Student: The target is a bacterial CoA-binding domain-containing protein: MDLKEIMNYKTYVVLGSTDNEEKYAYKIKKTLLENDCLAVGVPKDYQSIDEVPFEIDVLDFCINPKFGLELLKNSTKNIKAAVFQPGAENQDIENILKEKNIPFIKGCLLVGCSLYGKK

The binder is a nanobody, starting from this sequence: QVQLQESGGGLVQAGGSLRLSCAASERTFSIFAVGWFRQAPGREREFLAQIYRYAGVTYYAESVKDRTTISRDNAKNTVYLEMNNLNADDTGIYFCAALRGPGGPRPGEFDYWGQGTQVTVSS

Backbone model:
Amino acid sequence: MDLKEIMNYKTYVVLGSTDNEEKYAYKIKKTLLENDCLAVGVPKDYQSIDEVPFEIDVLDFCINPKFGLELLKNSTKNIKAAVFQPGAENQDIENILKEKNIPFIKGCLLVGCSLYGKK
Amino acid sequence: QVQLQESGGGLVQAGGSLRLSCAASERTFSIFAVGWFRQAPGREREFLAQIYRYAGVTYYAESVKDRTTISRDNAKNTVYLEMNNLNADDTGIYFCAALRGPGGPRPGEFDYWGQGTQVTVSS
């Protein structure tokens, strides 16, 4: 699985500070929306992953790994793929993703949108 | 500002179908998420379905998802709700609602509401 395959998906949950214009998570959410993807932030738009009403294709980790781990551990939602932004990686998160058979990559979604996004 | 207008309500026989329309007169409706709700007498407003602006994603209440379709016609600036296999419990006032962005489906997240259209299911 690579960044091109990820960008074929349509629904995204960005874990991070998606309401703060100074943060990478904000830029990712905004850019996804500009590229005709449905994107919401957790915990900012919904308090948890399970409160997101739609089916989740991609879970994007753009948050302190300790908080990302807690959000994932408390979720029962089906997720098709995950992406780690720089610094969001965590071995315990990766172990949970592997147990759930969720493929994941490390990659920049801004680059993904730039190369493969719909305008 | 957005003005929403529902149509297509009325009397329907049990087992029949309905198709409701939600139109906006002067603005590109395609930039809004649109939801349908209903309210039976003495009950709280119930979410039915939502269509998002982005990627054409739809979301349905579990109780009606098997017999309900929400769709959008951008050329007509209209969102539709189709519901099949109606029964008496489907009687009520049906509202469309709109919001900017990827929010919903809670009623408090919707900024604009139509006046509603009555649907009455007879046996």
């Amino acid at each position: 699985m690579d960044l091109k395959e990820i960008m074929n998906y349509k629904t995204y949950v960005v874990l991070g500070s998606t309401d703060n214009e100074e943060k990478y998570a904000y830029k990712i959410k905004k850019t996804l929306l500009e590229n005709d993807c449905l994107a919401v932030g957790v915990p900012k738009d919904y308090q948890s992953i399970d409160e997101v009403p739609f089916e989740i294709d991609v879970l994007d980790f753009c948050i302190n790994p300790k908080f990302g781990l807690e959000l994932l551990k408390n979720s029962t939602k089906n997720i098709k793929a995950a992406v780690f932004q720089p610094g969001a990686e965590n071995q315990d998160i990766e172990n949970i993703l592997k147990e759930k058979n969720i493929p994941f990559i490390k990659g920049c979604l801004l680059v993904g949108c730039s190369l493969y996004g719909k305008k | 500002q957005v003005q929403l207008q529902e149509s297509g309500g009325g009397l329907v026989q049990a087992g029949g179908s309905l198709r409701l329309s939600c139109a906006a007169s002067e603005r590109t409706f395609s930039i809004f998420a649109v939801g349908w709700f209903r309210q039976a007498p003495g009950r709280e407003r119930e979410f039915l379905a939502q269509i998002y602006r982005y990627a054409g994603v739809t979301y349905y209440a579990e109780s009606v998802k098997d017999r309900t379709t929400i769709s959008r016609d951008n050329a007509k600036n209209t969102v539709y709700l189709e519901m099949n296999n109606l029964n008496a419990d489907d009687t009520g006032i049906y509202f469309c609602a709109a919001l900017r962005g990827p929010g919903g489906p809670r009623p408090g997240e919707f900024d604009y509401w139509g006046q509603g259209t009555q649907v009455t299911v007879s046996s």

What does the site look like?

Tutor: The target presents Leu33 and Glu51 on helices, Thr11, Leu38 and Val40 on strands, and Lys10, Asp36, Cys37, Asp45, Tyr46, Pro53 and Phe54 on loops. The nanobody meets it through CDR2 and CDR3, and its residues are numbered sequentially rather than by an antibody scheme. All structures and binding outcomes here are computed, not measured. Each candidate is compared with the parent sequence, the best design so far.

Student: What happens with proline in place of the binder's Tyr54, arginine in place of Leu99 and serine in place of Gly103?

Tutor: This is predicted to impair binding. Tyr54 in CDR2 lies against the target's Leu33, Cys37 and Leu38, while in CDR3, Gly103 grazes the target's Tyr46 and Leu99 makes no lasting contact. The candidate has no reliable pose, and no single substitution can be blamed.

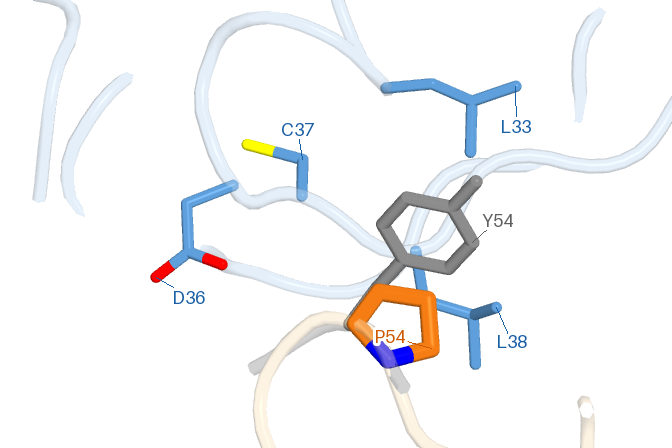
Proline in place of Tyr54 near the target's Leu33, Cys37 and Leu38, with the old side chain gray, the new one orange and target residues blue. The close-ups each come from a single predicted structure, whose polar contacts are dashed; some don't hold up in repeat predictions, and the text doesn't count them.

Student: And serine in place of Val57 alone?

Tutor: The substitution is predicted to be deleterious. Val57 in CDR2 rests on the target's Thr11 and Leu38, and with serine the placement becomes uncertain. A small polar side chain probably covers that greasy patch poorly.

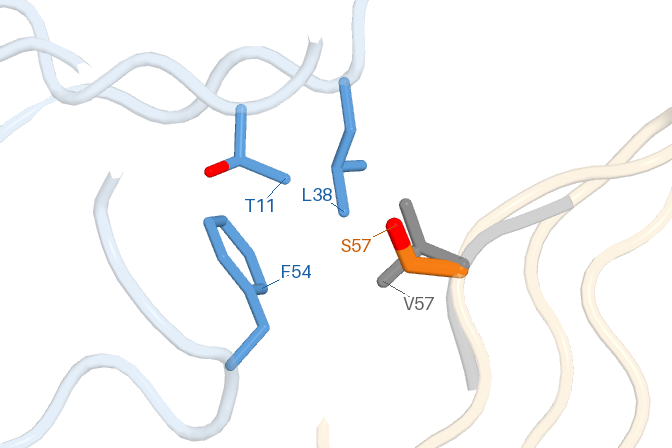
Serine in place of Val57, overlaid on the parent's pose, near the target's Thr11, Leu38 and Phe54.

Student: What about aspartate in place of Tyr54, alanine in place of Val57 and leucine in place of Tyr59?

Tutor: Binding is predicted to be impaired, with no trustworthy pose. These CDR2 residues cover the target's Leu33, Leu38 and Pro53, so shrinking them all and adding a charge plausibly removes too much nonpolar contact.

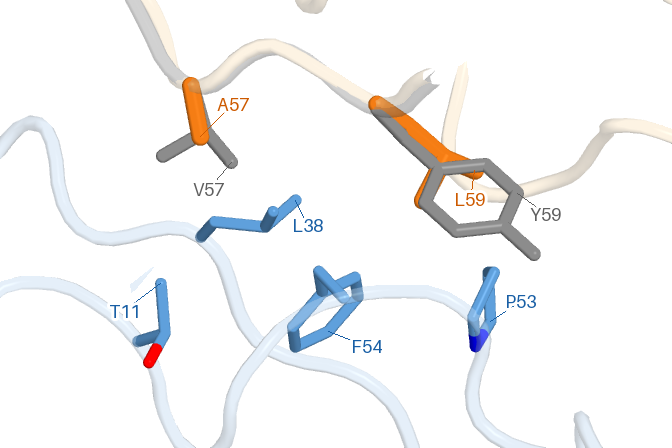
Alanine in place of Val57 and leucine in place of Tyr59, overlaid on the parent's pose, near the target's Thr11, Leu38 and Pro53.

Student: How does arginine in place of Tyr52 fare?

Tutor: It is predicted to be deleterious. This CDR2 tyrosine sits against the target's Leu38 and Phe54, and the arginine candidate finds no convincing pose. A flexible, charged chain seems a poor match for those hydrophobic neighbors.

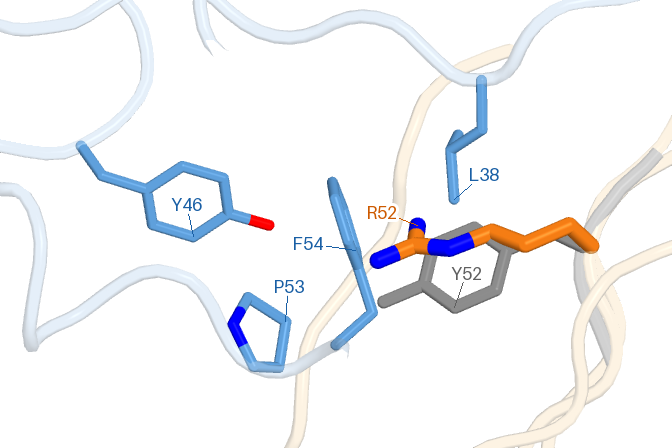
Arginine in place of Tyr52, overlaid on the parent's pose, near the target's Leu38, Pro53 and Phe54.

Student: Suppose the binder has glutamate in place of Arg53, leucine in place of Val57 and phenylalanine in place of Gly104.

Tutor: The combination is predicted to impair binding and cannot be placed confidently. In the parent, Arg53 brushes the target's Asp36, and Gly104 makes a backbone hydrogen bond to the target's Tyr46. Glutamate might repel that aspartate, or the larger residues might crowd the interface.

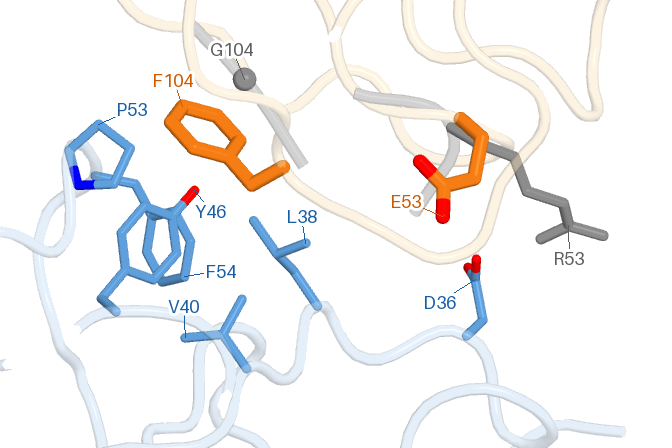
Phenylalanine in place of Gly104 and glutamate in place of Arg53, overlaid on the parent's pose, near the target's Asp36, Val40 and Tyr46.

Student: What of leucine in place of Tyr54, glutamine in place of Ala55 and histidine in place of Tyr59?

Tutor: Together they are predicted to be deleterious. Ala55 touches the target's Lys10 and makes a backbone hydrogen bond to its Asp36. Enlarging it while replacing both tyrosines may disturb the fit of CDR2, though no dependable pose shows how.

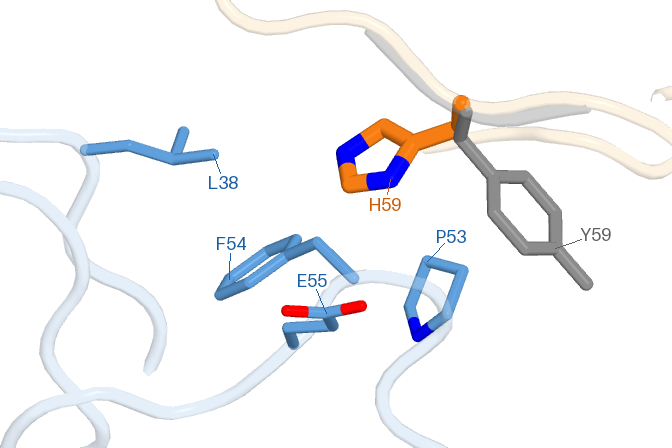
Histidine in place of Tyr59, overlaid on the parent's pose, near the target's Leu38, Pro53 and Phe54.

Student: And tryptophan in place of Tyr52?

Tutor: That is predicted to impair binding, leaving the pose unresolved. Tryptophan is aromatic and arginine is charged, yet both fare worse than tyrosine. The space beside the target's Leu38 and Phe54 may simply be too tight for a longer or bulkier side chain.

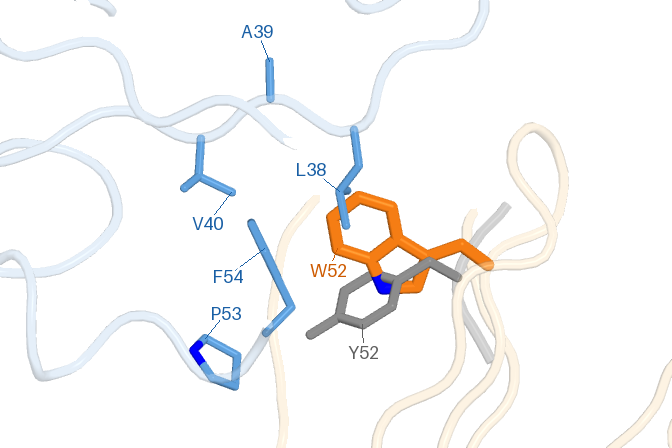
Tryptophan in place of Tyr52, overlaid on the parent's pose, near the target's Leu38, Val40 and Phe54.

Student: What about aspartate in place of both Tyr59 and Gly103, with arginine in place of Pro105?

Tutor: The predicted effect is deleterious, with no credible placement. The binder's Tyr59 and Pro105 both lean on the target's Pro53, and charged side chains are unlikely to replace that ring-against-ring packing. The substitution at 103 may contribute too.

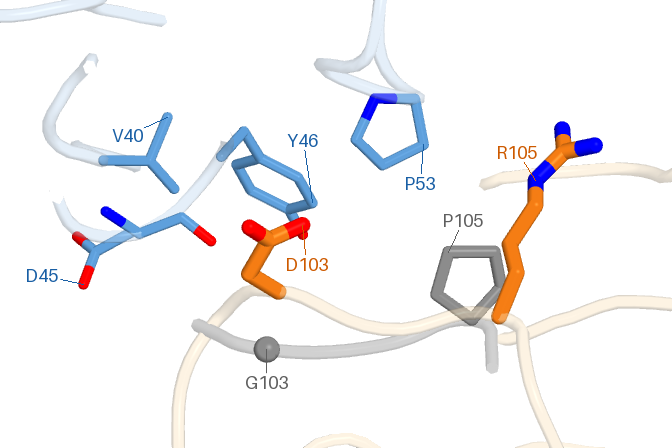
Aspartate in place of Gly103 and arginine in place of Pro105, overlaid on the parent's pose, near the target's Asp45, Tyr46 and Pro53.

Student: What happens with glutamate in place of Val34, proline in place of Tyr54 and arginine in place of Gly104?

Tutor: This is predicted to improve binding greatly, and it becomes the parent sequence. Arg104 forms a salt bridge with the target's Glu51, where glycine offered a backbone bond to Tyr46. Pro54 keeps the target's Leu33 and Leu38 but loses Cys37, and position 34 in CDR1 has no stable contact either way. The binder's Phe32 now reaches the target's Leu38, and Pro102 adds the target's Asp45 and Tyr46. The salt bridge is an attractive explanation, but it is not tested alone.

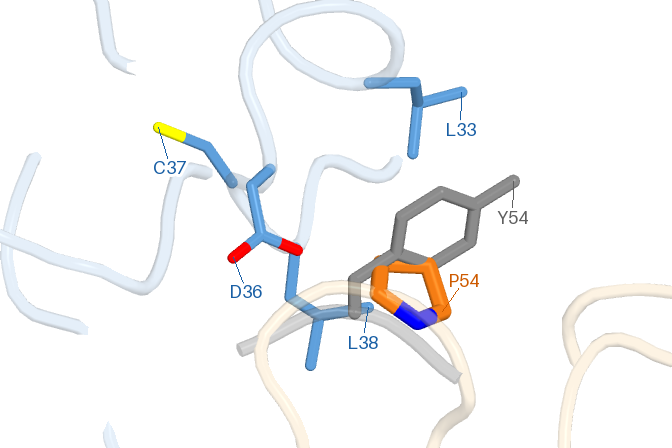
Proline in place of Tyr54 near the target's Leu33, Cys37 and Leu38.

Student: What if tyrosine goes back in place of Pro54?

Tutor: The reversal is predicted to be beneficial and is carried forward. Both residues contact the target's Leu33 and Leu38, but the broader ring probably covers them better. That suggests the previous gain comes from position 34 or 104, despite the proline.

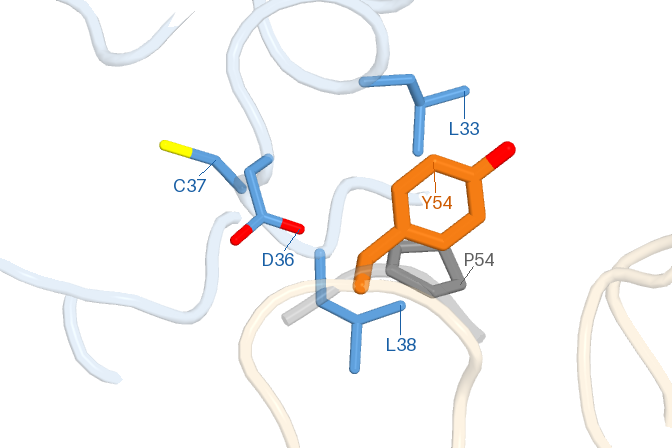
Tyrosine in place of Pro54 near the target's Leu33, Cys37 and Leu38.

Student: And serine in place of Phe29?

Tutor: It is predicted to be neutral, so the parent sequence stays. Neither side chain at this CDR1 position engages the target consistently.

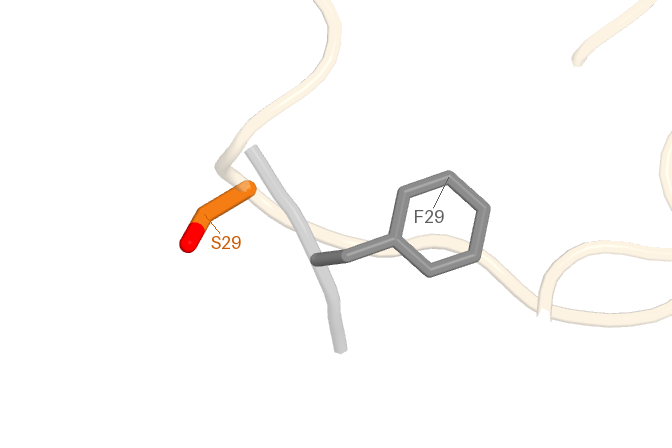
Serine in place of Phe29, with no target residue close enough to be drawn.

Student: How about leucine in place of both Tyr59 and Pro102, with aspartate in place of Gly103?

Tutor: These are predicted to impair binding. Leu59 still meets the target's Pro53, and Leu102 keeps Val40 and Asp45 but loses Tyr46. Asp103 gives up the backbone hydrogen bond that Gly103 makes to that tyrosine in the current parent. The Arg104 salt bridge also goes, as do the contacts of Val57 with the target's Thr11 and Pro105 with its Pro53. Rigid proline followed by pliable glycine may be what shapes CDR3 to this surface.

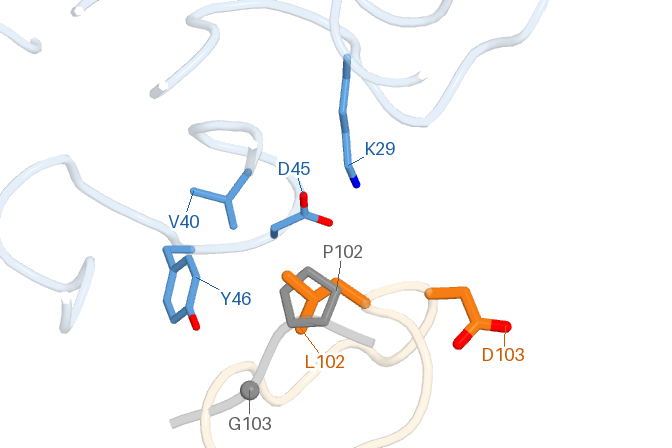
Leucine in place of Pro102 and aspartate in place of Gly103 near the target's Val40, Asp45 and Tyr46.

Student: What about aspartate in place of Arg53, tyrosine in place of Gly103 and glycine in place of Arg104?

Tutor: The set is predicted to be strongly deleterious. The pose shifts, and Tyr103 lands on the target's Lys30 instead of bonding to Tyr46. The salt bridge to Glu51 disappears, and Pro102 leaves the target's Val40, Asp45 and Tyr46. Asp53, like the arginine before it, only skims the target's Asp36, so the damage seems centered on CDR3.

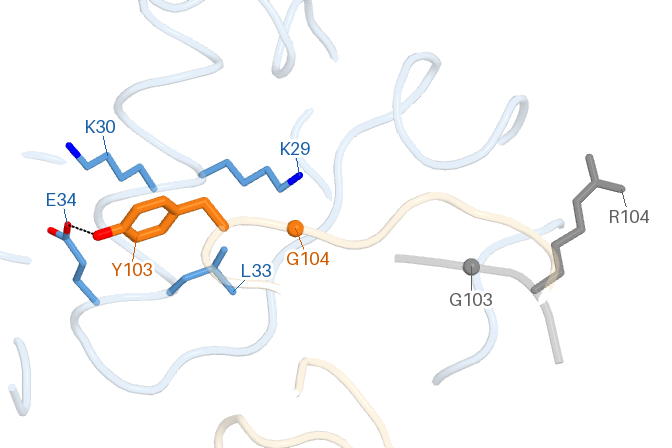
Tyrosine in place of Gly103 and glycine in place of Arg104, with the parent overlaid on the new pose, near the target's Lys29, Lys30 and Leu33.

Student: And lysine in place of Tyr52, proline in place of Tyr59 and alanine in place of Gly103?

Tutor: They are predicted to impair binding severely, and no firm pose emerges. The candidate removes aromatic cover from the target's Leu38, Phe54 and Pro53 and alters the glycine that bonds to Tyr46. Any of these could matter.

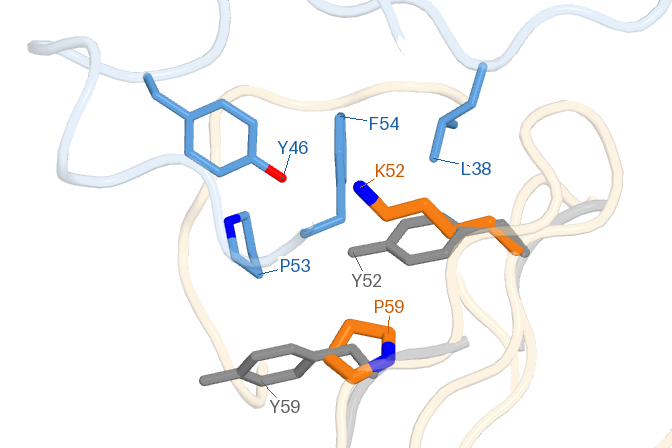
Lysine in place of Tyr52 and proline in place of Tyr59, overlaid on the parent's pose, near the target's Leu38, Pro53 and Phe54.

Student: What does tryptophan in place of Pro102 do?

Tutor: On its own it is predicted to be highly deleterious. Tryptophan reaches the target's Asp45 and Tyr46 but loses Val40. Val57 also leaves the target's Thr11, and Pro105 leaves its Pro53. The leucine candidate shows those same distant losses, which suggests that proline's compact ring helps the whole binder sit properly.

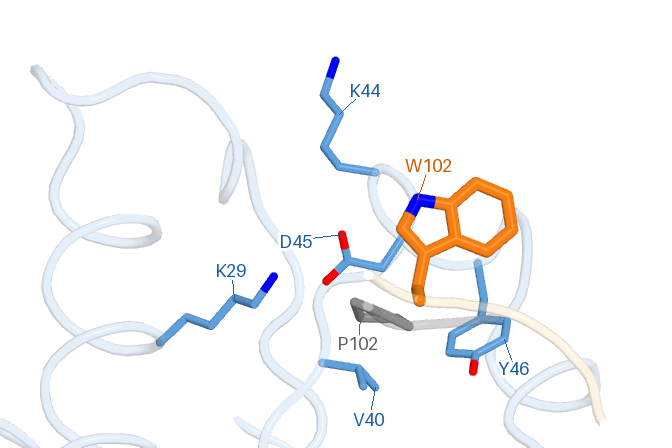
Tryptophan in place of Pro102 near the target's Val40, Asp45 and Tyr46.

Student: What about glycine in place of Phe32, leucine in place of Tyr52 and proline in place of Val57?

Tutor: Binding is predicted to be heavily impaired, without a dependable pose. All three original residues touch the target's Leu38, and Phe32 in CDR1 also touches Val40. Replacing them together probably dismantles that hydrophobic cluster.

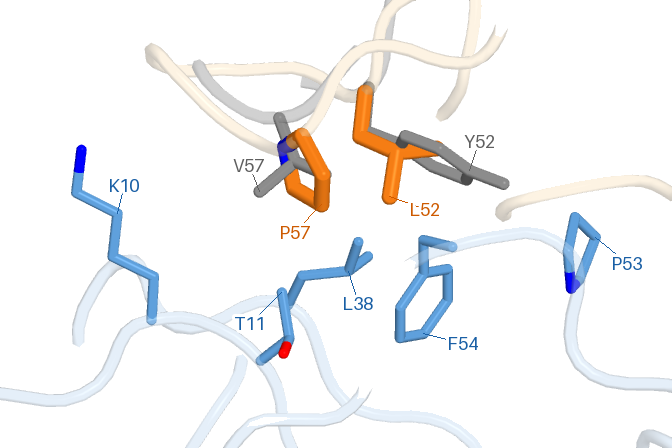
Proline in place of Val57 and leucine in place of Tyr52, overlaid on the parent's pose, near the target's Thr11, Leu38 and Phe54.

Student: And serine in place of Phe29, valine in place of Glu34 and leucine in place of Arg104?

Tutor: This candidate is predicted to improve binding and becomes the parent sequence. Leu104 trades the salt bridge for packing against the target's Tyr46 and Glu51. Tyr52 gains a hydrogen bond to the backbone of the target's Pro53, and Tyr59 reaches its Phe54. Positions 29 and 34 make no persistent contact, and Ser29 alone is predicted to be neutral. Leucine is therefore the likeliest contributor, although an indirect effect of Val34 remains possible.

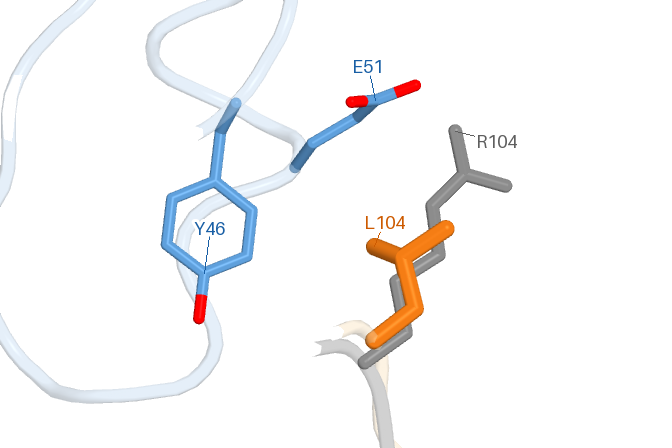
Leucine in place of Arg104 near the target's Tyr46 and Glu51.

Student: Which design comes out best overall?

Tutor: That one, which has a confidently modelled interface and is predicted to bind far better than the start. It differs only by serine in place of Phe29 and leucine in place of Gly104: QVQLQESGGGLVQAGGSLRLSCAASERTSSIFAVGWFRQAPGREREFLAQIYRYAGVTYYAESVKDRTTISRDNAKNTVYLEMNNLNADDTGIYFCAALRGPGLPRPGEFDYWGQGTQVTVSS

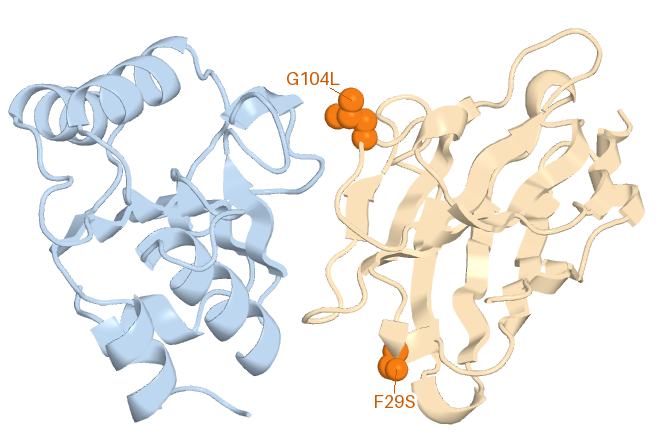
The final complex, with the target pale blue, the binder pale orange and side chains that differ from the start as orange spheres.

Student: So what does this target want from a binder?

Tutor: The predictions favor hydrophobic cover around the target's Leu38, supplied by the binder's Phe32, Tyr52, Tyr54 and Val57. They prefer tyrosine to arginine or tryptophan at 52, tyrosine to proline at 54, and valine to serine at 57. Tyr59 and Pro105 rest on the target's Pro53 and Ala55 bonds to its Asp36, though none of these is tested alone.

In CDR3, they favor compact proline at 102, against the target's Val40, Asp45 and Tyr46, and glycine at 103, whose backbone bonds to Tyr46. Position 104 appears to benefit from a side chain reaching toward the target's Glu51, and it need not be charged, since the best design has leucine there. The predictions argue against bulk at 102, against losing Gly103, and against charged or small polar residues in the hydrophobic cluster.